# Fitting a minibinder to a SnoaL-like domain

The starting design is a helical minibinder of 94 residues, modelled with two helices and their connecting loop against a SnoaL-like domain-containing protein.

Target: MPSSPEETLRRMLDLMLVKDTDAAADLWAEDGVAEFPFAVGTSPRLVTGRDAIRVYLGRLPGVLDMREVPAITVHHMENPDTVVAEFSATGRTLCTGEPYRLDYIAVITVQDGLITRYRDYWNPLATASATGTLPELLDALGTEVAR

Starting binder: GPPDLDDPEVRRRMRRILARELRRIVRKQIRITRKNRDNPESPFDLDTMPEEEVVKFLFDIVYFLYPGLAAQLDELFTEEEVLAMIRAILRADR

In silico complex, binder last:
Amino acid sequence: MPSSPEETLRRMLDLMLVKDTDAAADLWAEDGVAEFPFAVGTSPRLVTGRDAIRVYLGRLPGVLDMREVPAITVHHMENPDTVVAEFSATGRTLCTGEPYRLDYIAVITVQDGLITRYRDYWNPLATASATGTLPELLDALGTEVAR
Amino acid sequence: GPPDLDDPEVRRRMRRILARELRRIVRKQIRITRKNRDNPESPFDLDTMPEEEVVKFLFDIVYFLYPGLAAQLDELFTEEEVLAMIRAILRADR
């Protein structure tokens, strides 16, 4: 039986916690898509394909050392291939050395045991604050407004 | 309008601008990491880590946290050229 969306999400998080980002990327369909609907500035709104997702995931441990997922709540949908997950991640940012906590809502679709779509409703201000890049984000947004 | 990157003189000028911006950001991150050297939770001591591990760390910082610059660098430089620029900045800072 193929893994459920919840099982697949939990496995991906476990792999990211141990920094096995190649194995995490292998959980994605070849044409799988990560979306970031709240992305602002120059942040990508979309990462298309397992190859691009592997690059994206591989960079995360060098920036955010995720050490714990202290809470995860999964909401099941009428479509059994899709779940909505609320979860937290804590750890340290490597670029500043400071502790962080980030909270996420993600809508994840899994078909044949592989992630086909992952919509990450993440807070870009919280990430920018945690990584010390809030001034750069505000400058980018201010430049867009001033034009 | 946008710069004509098919013009070799424009490309050379844009490459110099991006290299300068890359240097600024990499030097900023080197300073931040060194301030955290004595933090027992910090995983990095730039002075004792293998050079290529430091270069990869700085590359990942630029490409993840500065995606606008990263996209421009990819348009005008190879990855090998970007890594070489970061290595040169690191060596000049030591």

The binder's first helix meets the target loop carrying Cys95 and Thr96, and its connecting loop reaches the target's Arg67, Arg92 and Leu94. The second helix lays Phe64 and Leu65 around the target's Val63.

All structures here are computed rather than measured, as is every verdict on binding. Each variant is compared with its parent, the best design so far.

## Around the target's Leu94 and charged residues

Would F57A/F59Y help or hurt the interaction? Neither, really, the prediction says, so the parent stays. In the second helix, Ala57 gives up the contact Phe57 made with the target's Leu94, while Tyr59, like Phe59, only grazes the target's Arg59. The ring at 57 looks dispensable.

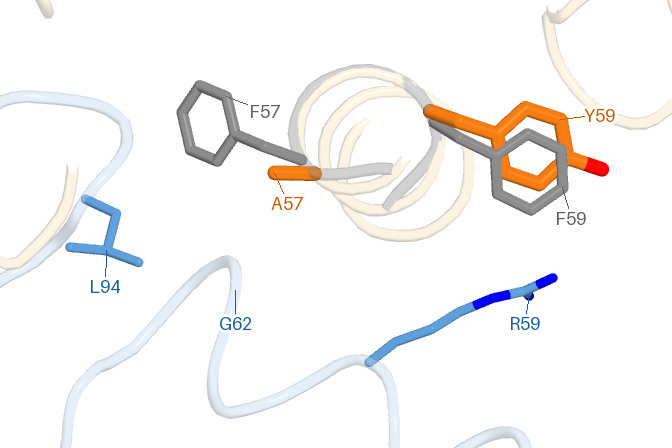
F57A/F59Y near the target's Arg59, Gly62 and Leu94, with old side chains gray, new ones orange and target residues blue. The close-ups each come from a single predicted structure, whose polar contacts are dashed; the text counts only contacts that most of the models share.

Does K28Q/E41K reduce affinity? Yes, predicted affinity falls, and no reliable pose emerges. In the parent, Lys28 forms a salt bridge with the target's Glu136, and Glu41 with its Arg67 and Arg92. A lysine facing those arginines would plausibly be repelled, though either edit could contribute.

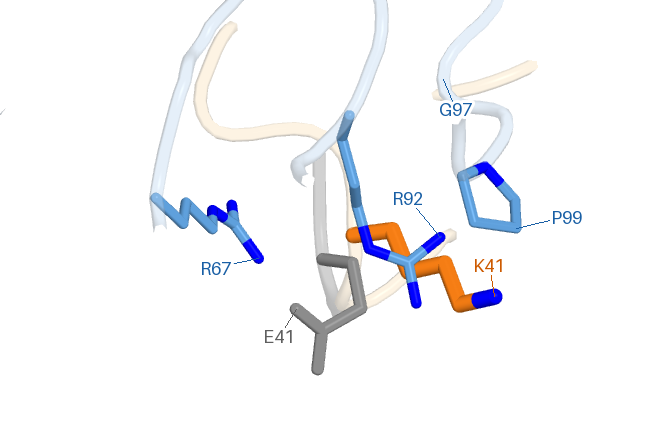
E41K, overlaid on the earlier design's pose, near the target's Arg67 and Arg92.

Does I32Q/F44L strengthen, weaken or preserve binding? It strengthens it, by this estimate, and becomes the parent. Gln32 rests on the target's Thr96 as Ile32 did, while the loop's Leu44 has less contact with the target's Leu94 than Phe44 had. A polar side chain may suit threonine, but the contacts offer no clear explanation.

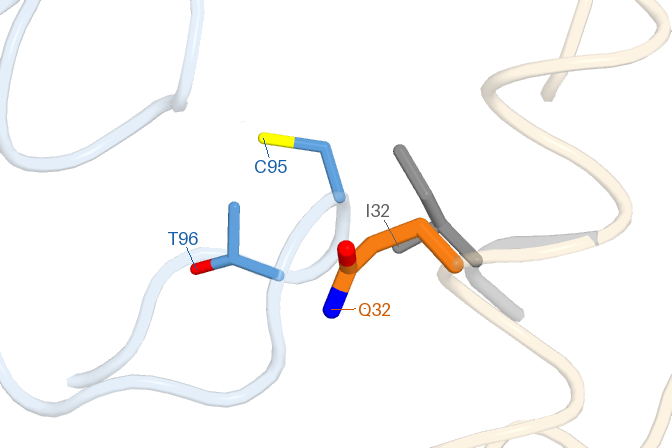
I32Q beside the target's Cys95 and Thr96.

Is N39D/Y66R a downgrade? No, a predicted upgrade, and both edits carry forward. Asp39 trades a hydrogen bond to the backbone of the target's Gly97 for a salt bridge with its Arg92. Tyr66 lay against the target's Thr133 and Glu136; Arg66 now pairs with that glutamate in place of Lys28. Complementary charges at both sites probably explain the gain.

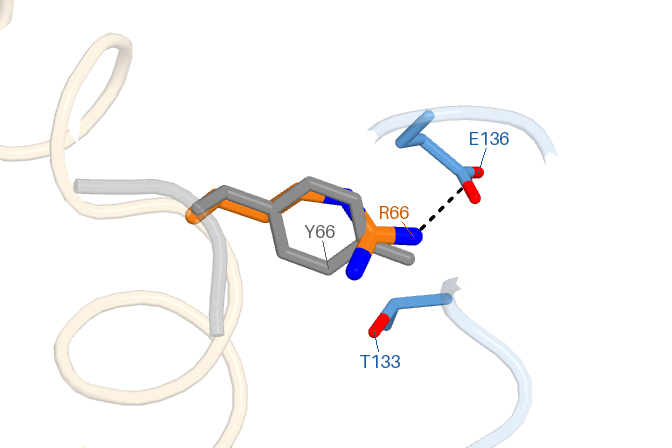
Y66R beside the target's Thr133 and Glu136.

Would R13E/F57V help or hurt? Hurt, according to the model. Position 13 has no lasting target contact either way, and Val57 still reaches the target's Leu94. Elsewhere the binder's Pro43 gains contacts while its Leu44 and Ile61 lose some, leaving the cause unclear.

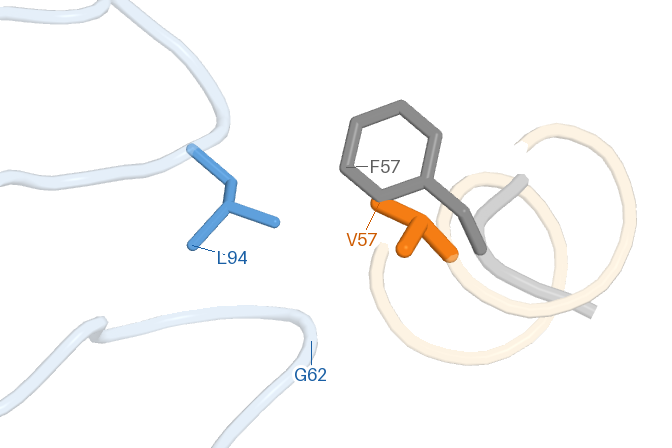
F57V near the target's Gly62 and Leu94.

## Around the target's Cys95 and Val63

Does Q29L/F57V reduce affinity? Yes, predicted affinity drops sharply, with no trustworthy pose to inspect. Leucine cannot make the first helix's hydrogen bond from Gln29 to the backbone of the target's Cys95, and valine shrinks the side chain facing its Leu94. Neither edit can be blamed alone.

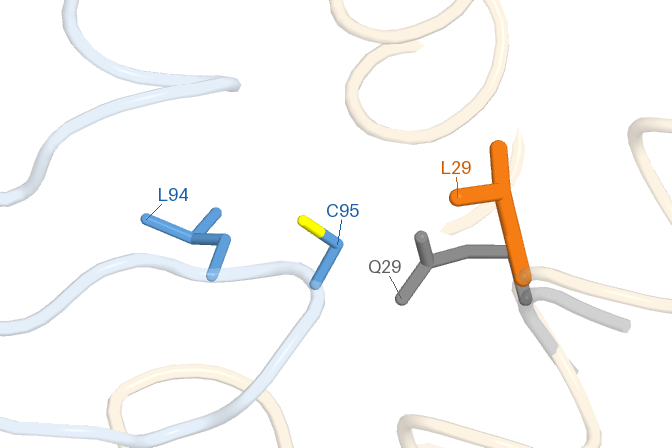
Q29L near the target's Leu94 and Cys95.

What is the estimate for L44I/I61F? It weakens predicted binding. Ile44 keeps leucine's contact with the target's Leu94. Ile61 touched the target's Val63 and Cys95, but Phe61 keeps only the cysteine, which the binder's Leu65 loses. The ring may be too bulky here.

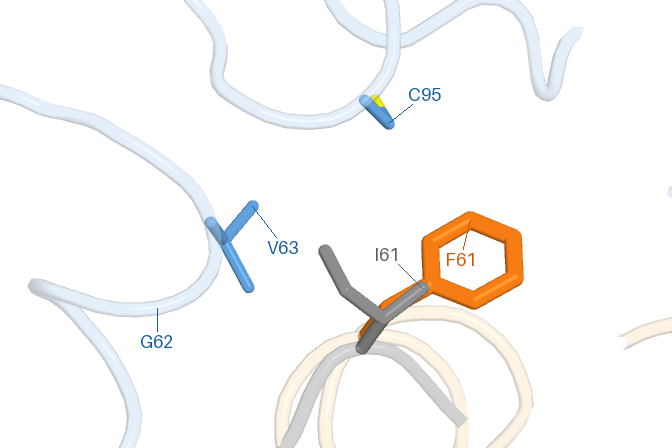
I61F near the target's Gly62, Val63 and Cys95.

Should Q32M/K56I count as a downgrade? Yes, a large one in the prediction. Met32 sits against the target's Thr96, which Gln32 only brushes in this parent, and Ile56 loses lysine's faint contact with the target's Gly58. These small shifts don't explain the drop.

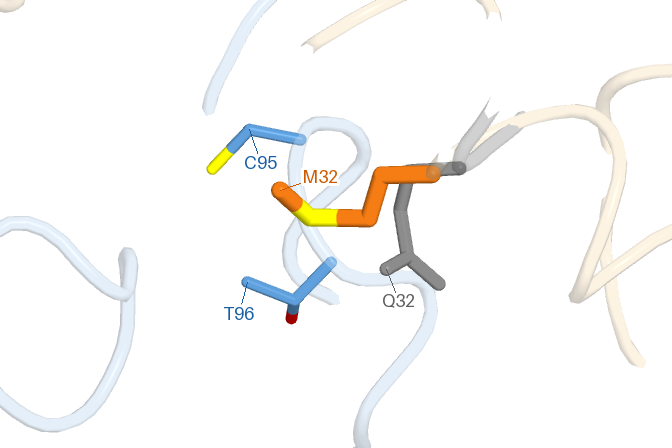
Q32M beside the target's Cys95 and Thr96.

Would N36Q/D39W help or hurt? Neither, in the model, and the parent stays. Asn36 hydrogen-bonds to the backbone of the target's Thr96, whereas the longer Gln36 reaches that of Leu94 and Cys95. Trp39 replaces the salt bridge by lying across the target's Arg92, Leu94 and Gly97. New packing may offset the lost charge pair.

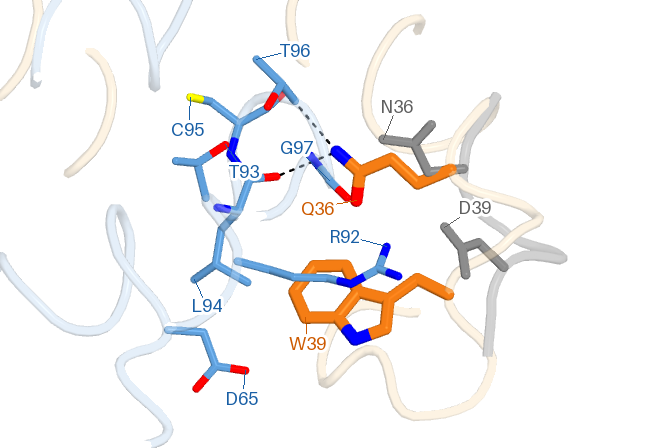
N36Q/D39W along the target's stretch from Arg92 to Gly97.

Does F64Y/L65R reduce affinity? Yes, predicted affinity falls steeply, and the pose becomes uncertain. The parent's Phe64 nestles among the target's Tyr56, Leu60 and Val63, and its Leu65 against Val63, Cys95, Thr131 and Thr133. Adding a hydroxyl and a charge to this largely nonpolar patch is probably costly.

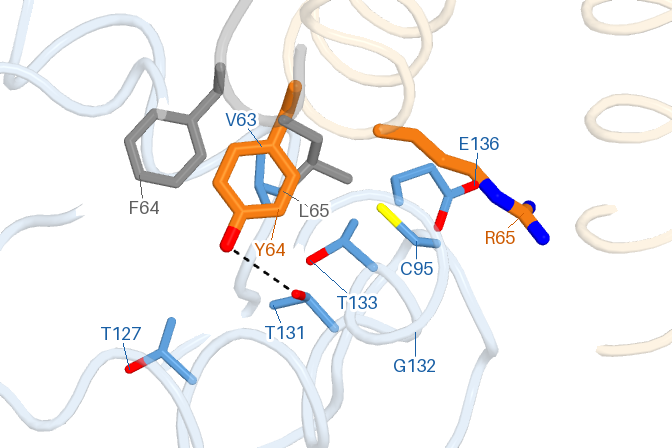
F64Y/L65R near the target's Val63, Cys95, Thr131 and Thr133.

Does Q29L/I61N strengthen, weaken or preserve binding? It strengthens it, by this estimate, giving a new parent. Leu29 still touches the target's Cys95, whose backbone now takes a hydrogen bond from the binder's Asn36 instead of Gln29. Asn61 keeps isoleucine's contact with the target's Val63 and adds a hydrogen bond to the Gly62 backbone. Q29L fared badly alongside F57V, so its context seems to matter.

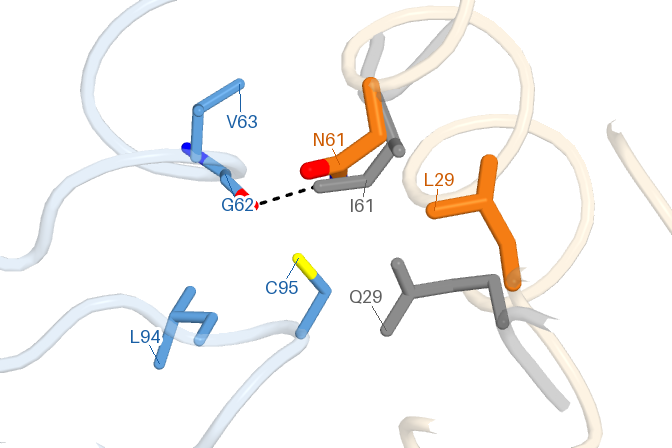
Q29L/I61N near the target's Gly62, Val63, Leu94 and Cys95.

## The connecting loop and its flanking helices

Is M49L/F57V a downgrade? Yes, as predicted here. Loop position 49 stays clear of the target. Phe57 now covers the target's Gly62, Leu94 and Cys95, while Val57 only skims the first two, and the binder's Asn36 loses its bond to Cys95. The looser fit may be the cost.

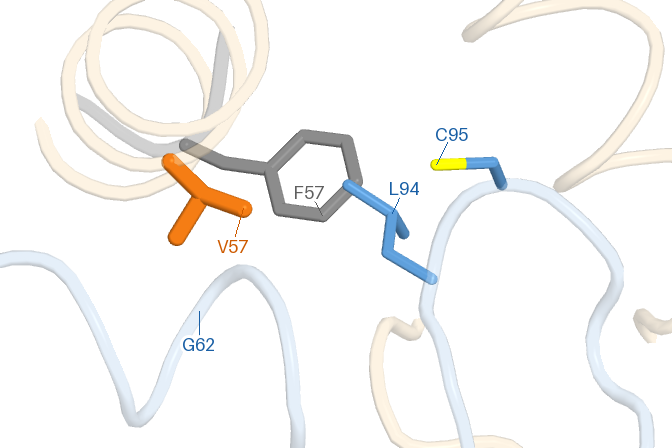
F57V near the target's Gly62, Leu94 and Cys95.

Would S42A/F57V help or hurt? Help, the model says, and both edits are kept. Ala42, like Ser42, makes only glancing contact, but this time Val57 settles against the target's Gly62 and Leu94. The binder's Pro43 also gains the target's Asp65, Arg92 and Leu94. Given valine's earlier showings, alanine may let the loop accommodate it, though S42A is never tested alone.

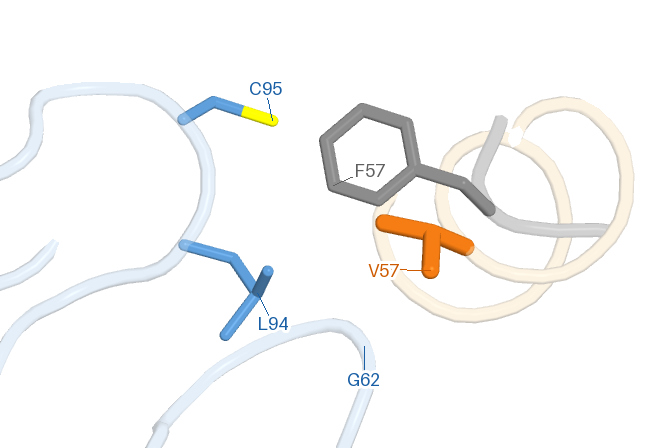
F57V beside the target's Gly62, Leu94 and Cys95.

Does Q32V/T33V reduce affinity? Yes, predicted affinity decreases greatly. Val32 keeps glutamine's contact with the target's Thr96. Val33 touches the target's Cys95 but lacks the backbone-to-backbone hydrogen bond Thr33 made there, and the binder's Asn36 loses its Cys95 bond too. Nonpolar contact seems a poor substitute.

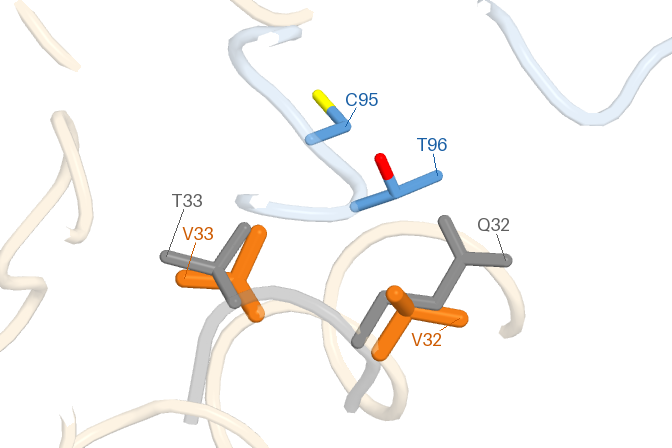
Q32V/T33V beside the target's Cys95 and Thr96.

What is the estimate for E41I/A42D? Much weaker predicted binding. Ile41 retains a backbone hydrogen bond to the target's Arg67 but forfeits the salt bridge, and Asp42, scarcely reaching that arginine, does not replace it. The binder's Thr33 and Asn36 also lose their hydrogen bonds, suggesting that the disturbance spreads to the first helix.

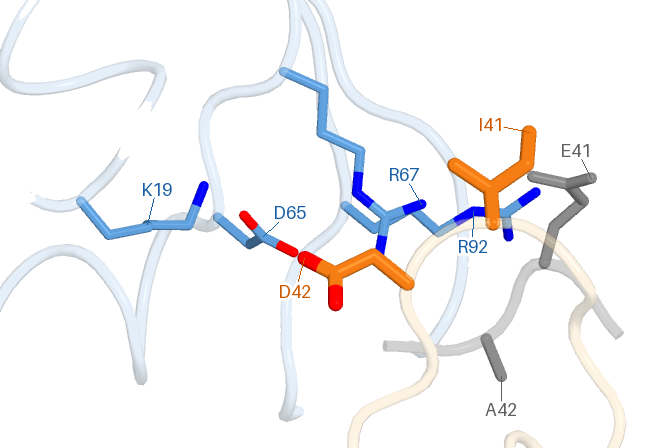
E41I/A42D near the target's Asp65, Arg67 and Arg92.

## The target's Arg59 and Thr42

Should D60Q/P67Y count as a downgrade? Yes, the prediction is worse. Gln60 keeps aspartate's contact with the target's Arg59 and adds hydrogen bonds to the backbone of Gly58 and Gly62. Tyr67 extends proline's contact with the target's Thr42 to Pro44. The added contacts don't explain the loss; perhaps proline helps shape the start of the third helix.

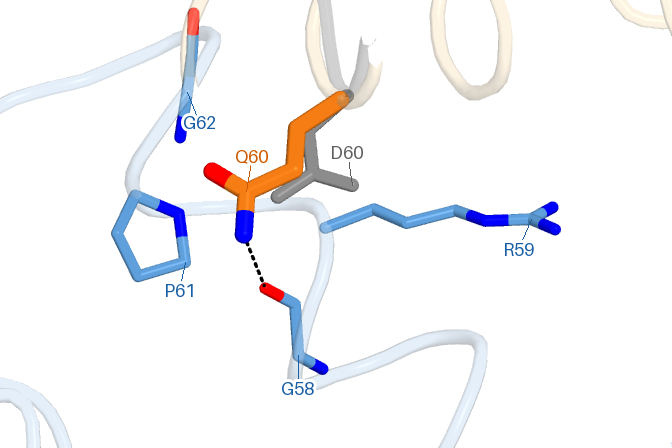
D60Q near the target's Gly58, Arg59 and Gly62.

Would R27E/F59E help or hurt? Hurt badly, in the model. Position 27 makes no stable contact before or after. Glu59 turns a faint touch on the target's Arg59 into a salt bridge, but the binder's Phe64 loses that arginine and Arg66 loses its bridge to the target's Glu136. The new pairing may come at their expense.

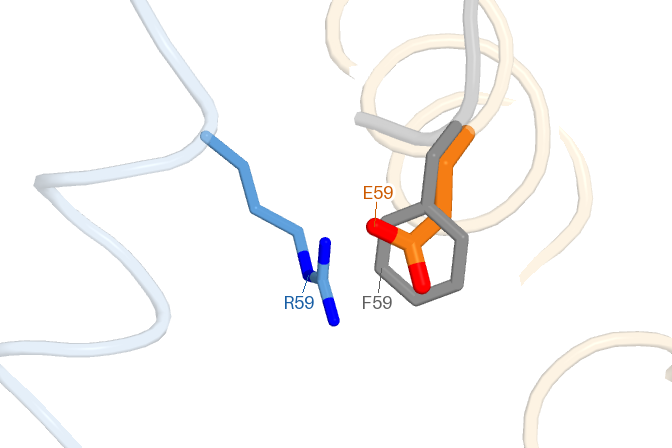
F59E beside the target's Arg59.

Does Q32Y/P67L reduce affinity? Yes, predicted affinity is far lower. Tyr32 still meets the target's Thr96, and Leu67 adds the target's Ser43 to proline's contact with Thr42. However, the binder's Asn36 and Asn61 lose their bonds to the target's Cys95 and Gly62, so the larger side chains may nudge it out of position.

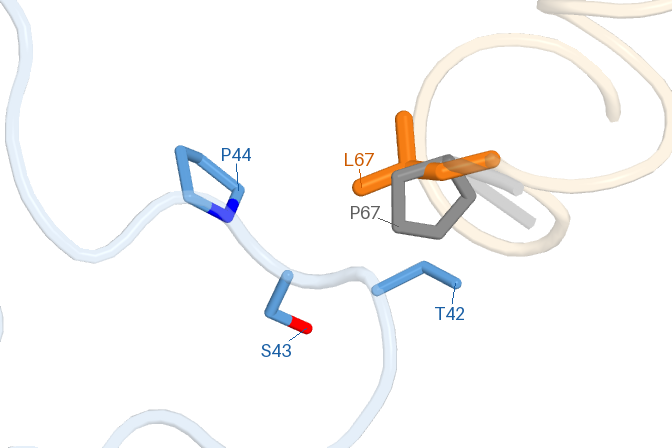
P67L near the target's Thr42, Ser43 and Pro44.

## What the target wants

The best design carries Q29L/I32Q/N39D/S42A/F44L/F57V/I61N/Y66R. Its modelled interface is confident, and it is predicted to bind far better than the start.

Final binder: GPPDLDDPEVRRRMRRILARELRRIVRKLIRQTRKNRDDPEAPLDLDTMPEEEVVKVLFDNVYFLRPGLAAQLDELFTEEEVLAMIRAILRADR

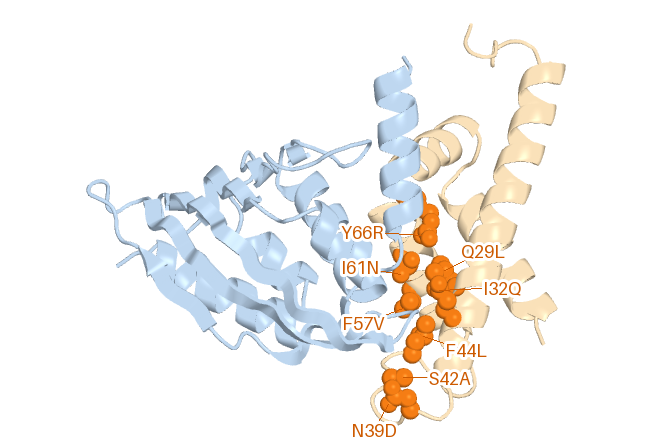
The final complex, with the target pale blue, the binder pale orange and side chains that differ from the start as orange spheres.

The predictions favor a nonpolar centre, with the binder's Phe64 and Leu65 around the target's Val63, Leu29 on its Cys95, and Pro43 and Val57 on its Leu94. Around that centre they favor complementary charges: Asp39 and Glu41 facing the target's Arg92 and Arg67, and Arg66 facing its Glu136. Tryptophan at 39 is tolerated alongside Gln36.

They also favor hydrogen bonds to the target's backbone, from the binder's Thr33 and Asn36 at Cys95 and Thr96, and from Asn61 at Gly62. Glutamine is the preferred choice at 32 and proline at 67, while valine at 57 depends on its company.

The changes to avoid are added polarity at 64 and 65, loss of the acid at 41, a ring at 61, and methionine, valine or tyrosine at 32. Each came paired with another edit, so these warnings are inferences. Extra contacts alone are a poor guide, since several variants gain them and still lose predicted affinity.